Mutating an antibody against a bacterial YCII-related protein

The target is a bacterial YCII-related domain-containing protein, or possibly one domain of it: MQFMLQYYYDPTTQPAEDSPEAACEFQEWMARAKAMAEAGVSVAGAPLLPPETATTIRKTRGSFTTTDGPFAETKEVLGGFDLIEVADLDAALEWARNVPGDSGTVEVRPVMNLDDLG

The starting antibody Fv, with VH and VL each numbered sequentially: VH: EVQLVESGGGLVQPGGSLRLSCAASGYTLSNHYVHWVRQAPGKGLEWIGGINPRNGVPIFSPKFKGRFTISADTSKNTAYLQMNSLRAEDTAVYYCARALVYNIFDYWGQGTLVTVSS VL: DIQMTQSPSSLSASVGDRVTITCRASSSISVYALHWYQQKPGKAPKLLIYSATILESGVPSRFSGSRSGTDFTLTISSLQPEDFATYYCQQSYFGTTFGQGTKVEIK

A model of the two together, with the target as the first chain:
């Protein structure tokens, strides 16, 4: 089964980007990502650029508006994702609990299977 | 031990085609992205593109899109670079490299020389 | 495309010298998207530092990396004979581009 793991963080509580604390946490994220790849569960994954780099396109009744920034301003912002292939939700939750740091949110959502042969 | 071994280089006439192979050992090819980087004699490194071997989807530097294709055969643990309409400026050593997450190239092959001349 | 400009293009130094190499991005990039490689003549590149500051396993502690704005710096605190090589930076923020390289030669 495939699951999308989405990682959210509160930008007001993050250490400075070039601080030793940020580098240490990033190294833990990299070690986790490597472990997922070596276990064969990683399908895709990436950190996202900061939300101010986003562009939002809204379609309303066939017309488009384009705005800079994310579609919503929220306390926690999406910082990255992993698409994983594991046996079940319990396996996905085990990987979700294995995130570095002492705070943050992981949303685990099953991916719809569009392969209908079976 | 992780190893990448390029092969298929050699002398080819302008306008010709060549397929390079990147045989991986010590890990499962589908667990990591594979990239191609070239280096003309006495020059710097130039990224060509890469592939996710799990889904077969390539990415390319804009410079190389259209003339080169990248593929992978996970049953042979091998990635490929197909080069068409070769020109003298394509003369280079061609490396394949394994990417850690976030396009960090942690293992490189020894390279294979491609010489394009009459 | 993001261009990476290294300086100097080459330098001559003696064993024991402190060496500094700079890589400048043409636009702002994340510190996590900048990596450094060492290449000796006739050999493939070797990863030294990833994400600007993190040493790859087995790399000596005399190597270090830092960022100031769009300038990224590789420092060798006390140059050793095995450090004479060409050094490349790589950005992976948008696609991938390498700097043109910095050759470190014996004086």
């Amino acid at each position: 089964m495939q699951f999308m793991l989405q990682y959210y963080y509160d930008p007001t509580t993050q250490p400075a980007e070039d601080s030793p604390e940020a580098a240490c946490e990033f190294q833990e994220w990299m070690a986790r990502a490597k472990a997922m790849a070596e276990a064969g569960v990683s399908v895709a994954g990436a950190p996202l650029l900061p939300p101010e780099t986003a562009t939002t396109i809204r379609k309303t009744r066939g017309s488009f508006t384009t705005t800079d920034g994310p579609f919503a301003e929220t306390k926690e912002v999406l910082g990255g994702f992993d698409l994983i292939e594991v046996a079940d939700l319990d396996a996905a939750l085990e990987w979700a609990r294995n995130v570095p740091g002492d705070s943050g949110t992981v949303e685990v959502r099953p991916v719809m299977n569009l392969d209908d042969l079976g | 031990e992780v190893q990448l071994v390029e092969s298929g280089g050699g002398l080819v006439q302008p306008g010709g085609s060549l397929r390079l192979s990147c045989a991986a050992s010590g890990y499962t090819l589908s667990n990591h992205y594979v990239h191609w980087v070239r280096q003309a004699p006495g020059k710097g490194l130039e990224w060509i593109g890469g592939i996710n071997p799990r889904n077969g989807v390539p990415i390319f530097s804009p410079k190389f899109k259209g003339r080169f294709t990248i593929s992978a055969d996970t049953s042979k643990n091998t990635a490929y670079l197909q080069m068409n309409s070769l020109r003298a400026e394509d003369t280079a050593v061609y490396y394949c490299a394994r990417a850690l997450v976030y396009n960090i190239f942690d293992y490189w092959g020894q390279g294979t020389l491609v010489t394009v001349s009459s | 495309d993001i261009q990476m400009t290294q300086s100097p293009s080459s330098l001559s130094a003696s064993v024991g010298d402190r060496v500094t190499i700079t890589c400048r991005a043409s636009s702002s990039i994340s510190v996590y998207a900048l990596h450094w490689y060492q290449q000796k003549p006739g050999k493939a590149p070797k990863l030294l530092i990833y994400s600007a500051t993190i040493l790859e396993s087995g790399v000596p502690s005399r190597f270090s990396g830092s960022r100031s704005g769009t300038d990224f710096t590789l420092t060798i605190s006390s140059l050793q004979p095995e450090d004479f090589a060409t050094y490349y930076c790589q950005q992976s923020y948008f696609g991938t581009t390498f700097g043109q390289g910095t050759k470190v030669e014996i004086k």

All structures here are computer models, so every effect on binding is a prediction, not a measurement.

What does VL Ile54Phe do to the starting design? Predicted affinity rises. In CDR-L2, isoleucine packs only against target Gln27, while phenylalanine also reaches Ala23 and Phe26, probably because a broad ring covers more of this helix. VL Tyr32 gains a hydrogen bond to the target's Glu17 backbone, and VL Tyr50 gains one to Gln27. This mutant becomes the baseline.

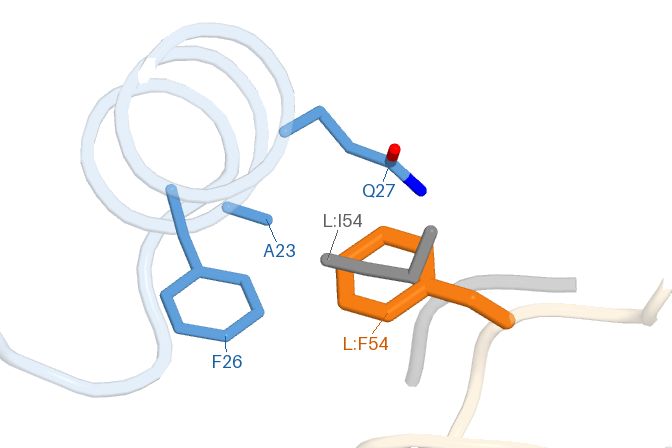
VL Ile54Phe beside target Ala23, Phe26 and Gln27, with the old side chain gray, the new one orange and target residues blue. In every panel, a dashed line is a polar contact in that particular model; the text goes by what most predictions agree on, which may be fewer bonds.

How does VL Val31Ile fare in CDR-L1? It ranks about level with the baseline, so valine stays. Both residues lie against target Glu17, and isoleucine adds a hydrogen bond to it through its backbone. That gain may be offset elsewhere, as VL Tyr50 loses its bond to target Gln27 and VL Arg67 loses its salt bridge with target Asp18.

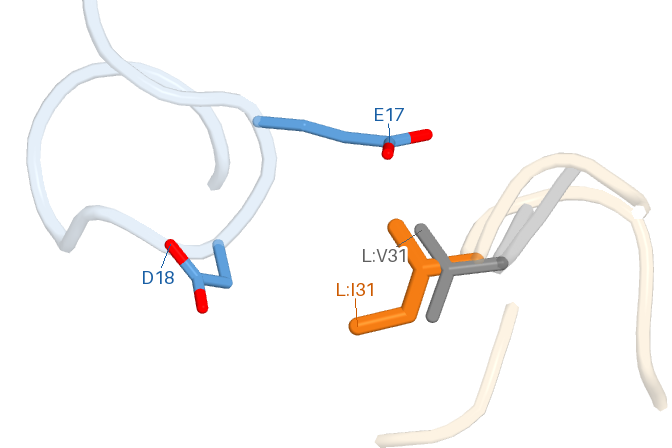
VL Val31Ile with target Glu17 and Asp18.

What about VL Tyr50Glu, in the framework? Predicted affinity hardly moves. Tyrosine hydrogen-bonds to target Gln27 and rests on Met30, and glutamate trades both for a salt bridge with Lys34. VH Tyr102 also picks up target Ala46, and VL Tyr32 picks up Ala23. The exchange looks roughly even, and the baseline keeps its tyrosine.

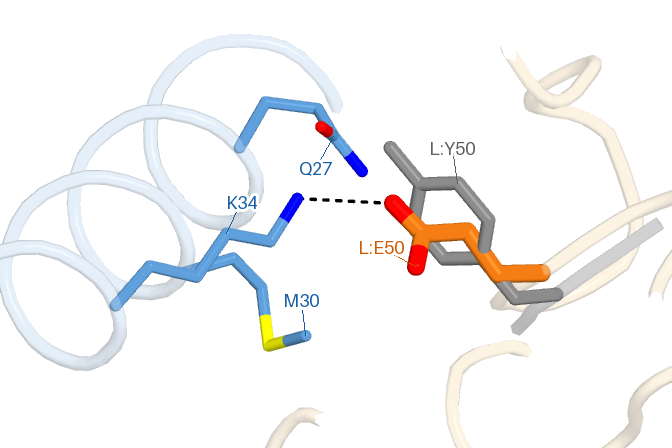
VL Tyr50Glu with target Gln27, Met30 and Lys34.

How does a positive charge do, with VL Val31Arg? The ranking is essentially unchanged, as is the baseline. Target Glu17 and Asp18 are both acidic, but arginine only grazes Asp18 and gives up valine's packing on Glu17. The bond from VL Tyr50 to target Gln27 also goes. Nearby opposite charges do not guarantee a salt bridge.

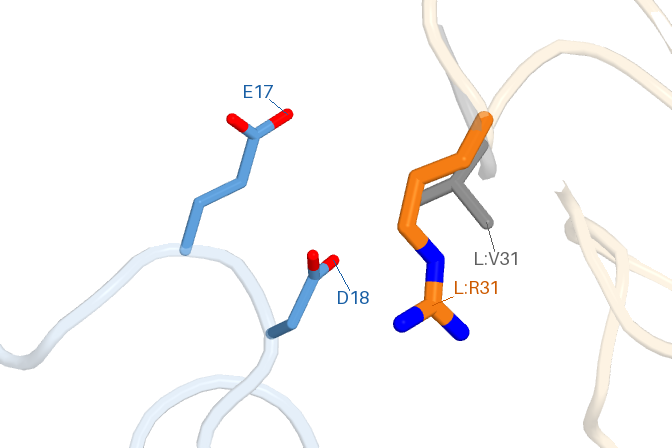
VL Val31Arg with target Glu17 and Asp18.

What happens with VH Arg54Glu + Val101Leu? The pair ranks far worse and is dropped. In the baseline, Arg54 in CDR-H2 hydrogen-bonds to the backbone of target Gly40 and lies against Val43, while Val101 in CDR-H3 packs on Met30 and Ala33. The mutant yields no reliable binding geometry, so its contacts cannot be read. Glutamate cannot donate hydrogen bonds as arginine does, and leucine might crowd the helix, so either could be responsible.

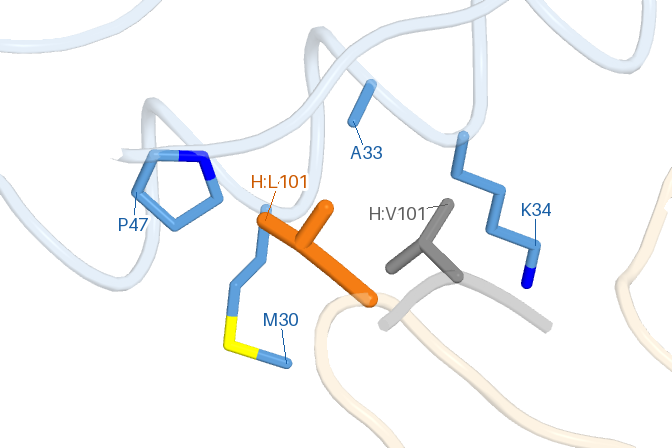
VH Val101Leu with target Met30, Ala33, Lys34 and Pro47.

Where does VH Asp106Glu + VL Tyr32Phe land? It ranks better. Without its hydroxyl, VL residue 32 in CDR-L1 loses the hydrogen bond to the target's Glu17 backbone, but the ring now packs on Ala22 and Ala23 as well as Phe26. VL Val31 makes its own backbone bond to Glu17. In CDR-H3, Asp106 has no stable contact and the longer glutamate just brushes target Lys34. A nonpolar ring plausibly suits the alanine-rich patch, though the two effects cannot be separated. Both mutations enter the baseline.

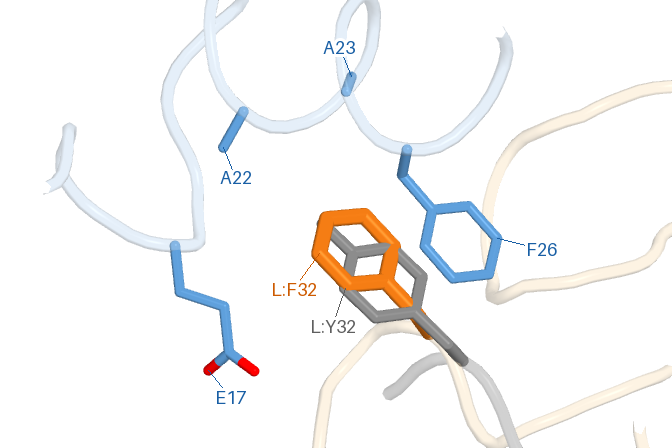
VL Tyr32Phe with target Glu17, Ala22, Ala23 and Phe26.

What comes of VL Ser30Asn + Phe32Tyr? Predicted affinity falls, and the baseline stands. Ser30 in CDR-L1 hydrogen-bonds to target Glu17, which asparagine scarcely reaches. Tyrosine bonds to the backbone of Glu17 and Ala22 and stays on Phe26, but loses the packing on Ala22 and Ala23. This fits a preference for nonpolar contact at VL 32, although the lost serine bond could matter as much.

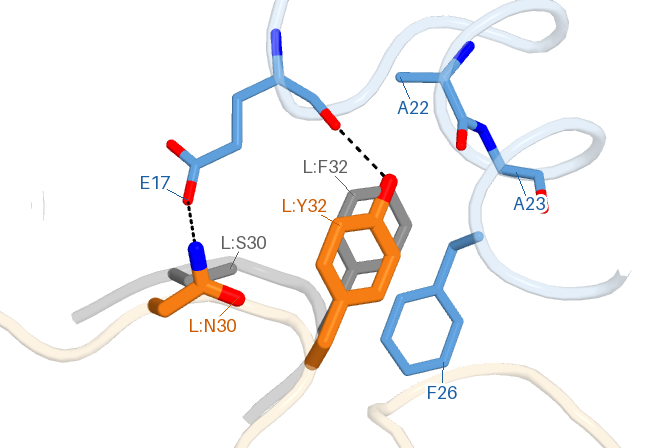
VL Phe32Tyr and Ser30Asn with target Glu17, Ala22, Ala23 and Phe26.

How about VH His32Val + Leu100Gln? Together they are expected to hurt, and neither is kept. His32 in CDR-H1 lightly touches target Ala37 and Glu38, and the smaller valine makes no lasting contact. Leu100 in CDR-H3 packs on Met30 and Lys34, whereas glutamine keeps Lys34 and hydrogen-bonds to Glu38 but leaves Met30. VH Asn31 also loses its bond to the target's Ala37 backbone. One new polar contact apparently does not repay these losses.

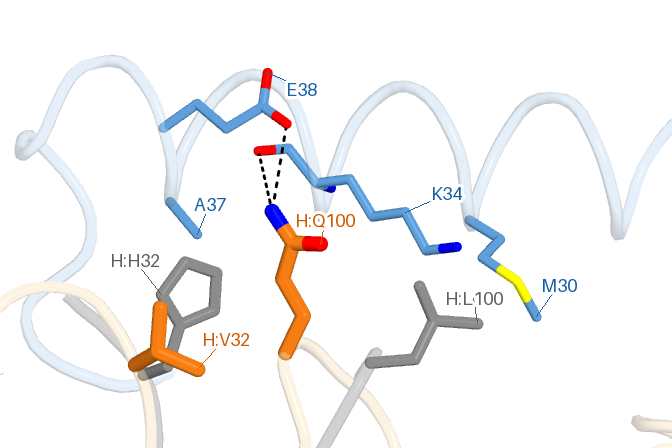
VH Leu100Gln and His32Val with target Met30, Lys34, Ala37 and Glu38.

What is the effect of VH His32Phe + VL Val31Ile? Predicted affinity rises, and both join the baseline. Phenylalanine packs on target Ala37 and Glu38, which histidine only skims. VL Ile31 stays against target Glu17, here without valine's backbone bond. At target Lys34, VH Val101 gains packing and VH Glu106 forms a salt bridge, though the like-charged VH Arg98 also comes close. Since Val31Ile alone was neutral on an earlier baseline, the new ring is the likelier contributor, but it is never tested alone.

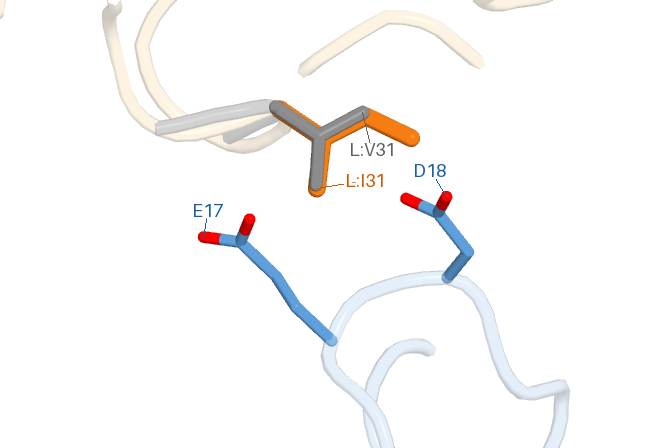
VL Val31Ile with target Glu17 and Asp18.

How does VL Ile31Val + Phe54Tyr compare? It ranks worse and is set aside. Valine keeps the packing on target Glu17 and regains the backbone bond. Tyr54 holds on to target Gln27 but loses phenylalanine's contact with Ala23. Given the earlier tolerance at VL 31, the added hydroxyl is the main suspect, perhaps because it shifts the ring away from the alanine.

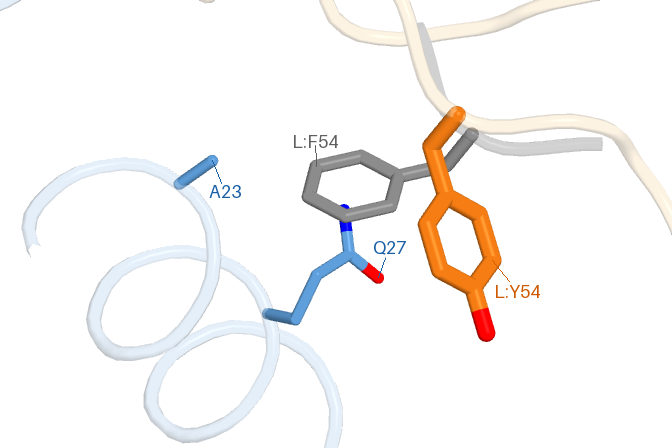
VL Phe54Tyr with target Ala23 and Gln27.

What does VL Ser92Gly do in CDR-L3? It is expected to hurt, so serine remains. Neither residue makes a steady contact with the target, yet CDR-H3 shifts. VH Val101 leaves target Ala33 and Lys34 for Pro47, and VH Tyr102 gains Phe26. The effect is presumably indirect, with flexible glycine perhaps loosening the support for the neighboring loop.

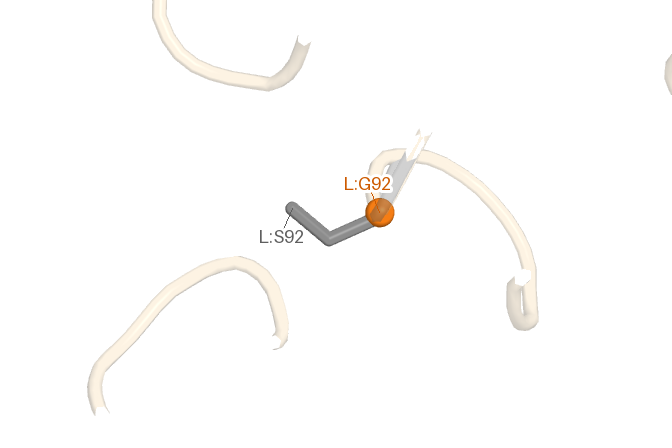
VL Ser92Gly, with no target residue close enough to be drawn.

And VL Tyr93Ile + Phe94Arg, in the same loop? Predicted affinity falls, leaving the baseline as it is. Isoleucine packs on target Leu49 as tyrosine does, and arginine, like phenylalanine, only grazes it. These similar contacts do little to explain the result. Farther off, VH Asn52 loses its hydrogen bond to the target's Val43 backbone and VL Arg67 loses its salt bridge with target Asp18, so the two rings may help seat the whole antibody.

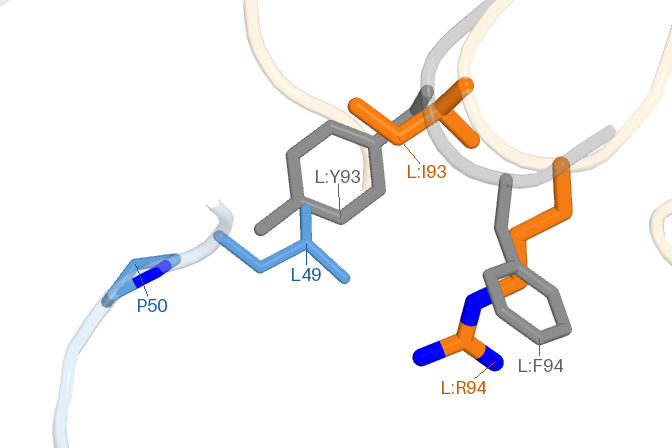
VL Tyr93Ile and Phe94Arg with target Leu49 and Pro50.

What follows from VH Asn55Ile + VL Thr96Ile? The mutant ranks better and becomes the baseline. In CDR-H2, Asn55 has no persistent contact and isoleucine just reaches target Val43. VL 96 in CDR-L3 stays clear of the target either way. VH Tyr102 gains packing on target Phe26, while target Lys34 loses both the unfavorable approach of VH Arg98 and the salt bridge with VH Glu106. The direct changes are too small to explain the gain clearly or to credit either mutation.

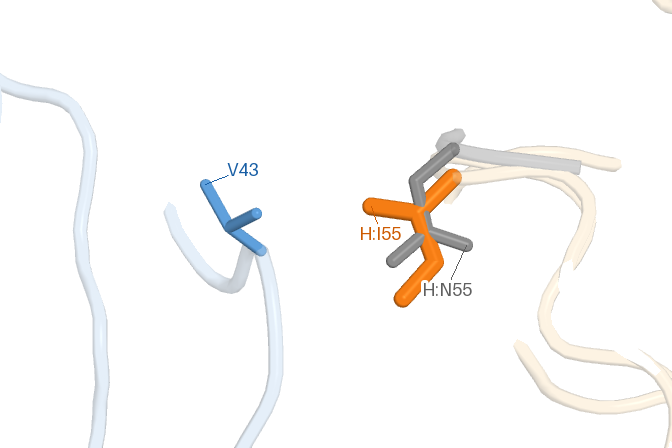
VH Asn55Ile with target Val43.

What difference does VH Ile55Leu make? Almost none to predicted affinity, so isoleucine stays. Leucine packs against target Val43 where isoleucine only brushes it. The firmer contact brings no evident benefit, suggesting that this position accepts either hydrophobic shape.

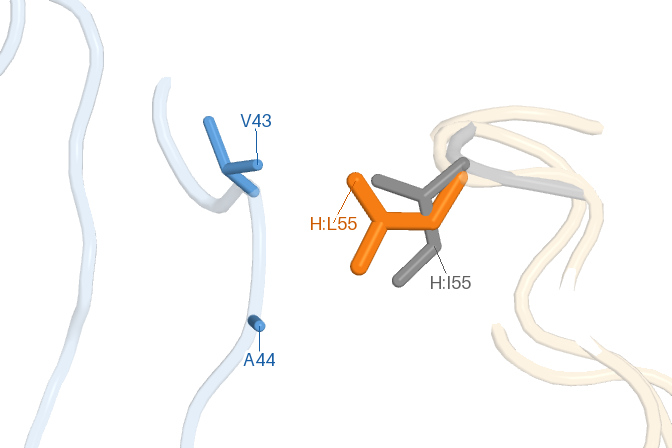
VH Ile55Leu with target Val43 and Ala44.

How does VL Phe32Ile turn out? It ranks worse, and phenylalanine is retained. The ring spans target Glu17, Ala22, Ala23 and Phe26, while isoleucine reaches only Phe26. This mutation is made alone and both residues are hydrophobic, so the position appears to need the size and flat shape of the ring too.

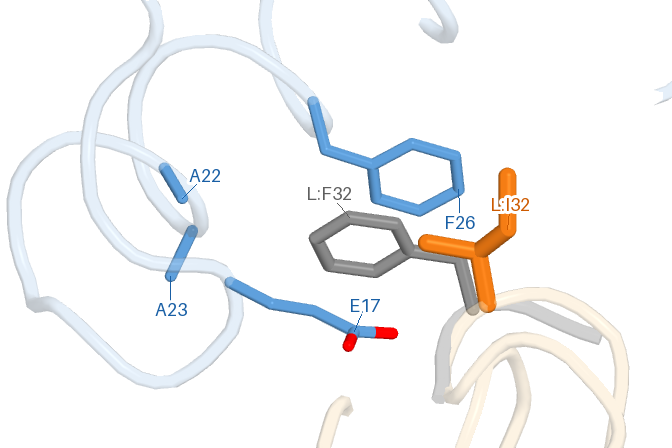
VL Phe32Ile with target Glu17, Ala22, Ala23 and Phe26.

What about VH Val101Met + VL Phe32Met? The combination is expected to hurt and is not adopted. VH Met101 keeps target Met30 and Ala33 and trades Lys34 for Trp29. VL Met32, like isoleucine before it, holds only target Phe26. VH Tyr102 and VL Tyr50 both come off target Met30, while the salt bridge and the like-charge approach return at Lys34. Losing the ring could account for the drop, so the effect of Met101 itself remains open.

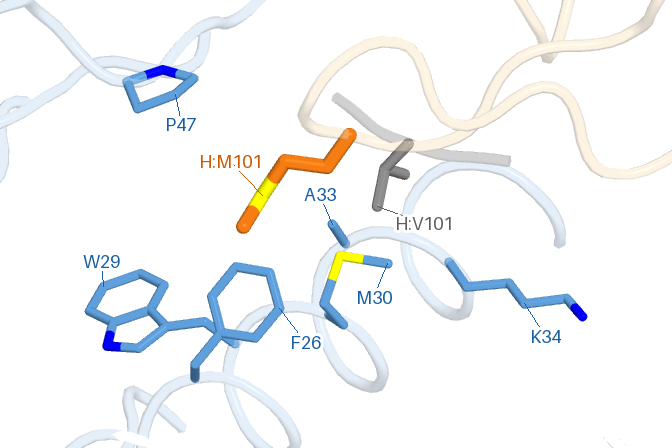
VH Val101Met with target Phe26, Trp29, Met30, Ala33, Lys34 and Pro47.

The best design overall carries VH His32Phe + Asn55Ile + Asp106Glu and VL Val31Ile + Tyr32Phe + Ile54Phe + Thr96Ile. It ranks far better than the start, and its interface is predicted with confidence.

Its sequence is: VH: EVQLVESGGGLVQPGGSLRLSCAASGYTLSNFYVHWVRQAPGKGLEWIGGINPRIGVPIFSPKFKGRFTISADTSKNTAYLQMNSLRAEDTAVYYCARALVYNIFEYWGQGTLVTVSS VL: DIQMTQSPSSLSASVGDRVTITCRASSSISIFALHWYQQKPGKAPKLLIYSATFLESGVPSRFSGSRSGTDFTLTISSLQPEDFATYYCQQSYFGITFGQGTKVEIK

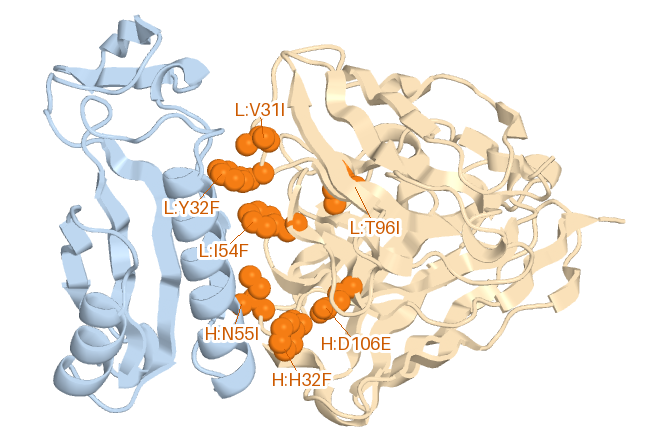
The whole final complex, with the target pale blue, the binder pale orange and side chains that differ from the start as orange spheres.

The predictions favor a binder that covers the target's helical surface from Ala22 to Glu38 with nonpolar side chains. The clearest preferences are phenylalanine at VL 32, over target Ala22, Ala23 and Phe26, and at VL 54, over Ala23 and Gln27. Phenylalanine at VH 32 probably does similar work on Ala37 and Glu38. Between them, the best model surrounds target Met30 with VH Leu100, Val101, Tyr102 and Ile104, and lays VL Tyr93 and Phe94 against target Leu49.

Around this core, the favored design keeps hydrogen-bonding side chains at VH Asn31, Asn52 and Arg54 to meet the target's backbone, and uses VL Ser30 and Arg67 to hold target Glu17. VL 31, VL 50 and VH 55 tolerate the single substitutions tried. The predictions argue against removing the ring at VL 32 or placing glycine at VL 92. Less certainly, since these come paired with other mutations, they also discourage tyrosine at VL 32 or 54, glutamate at VH 54, glutamine at VH 100, longer side chains at VH 101 and replacing both rings at VL 93 and 94.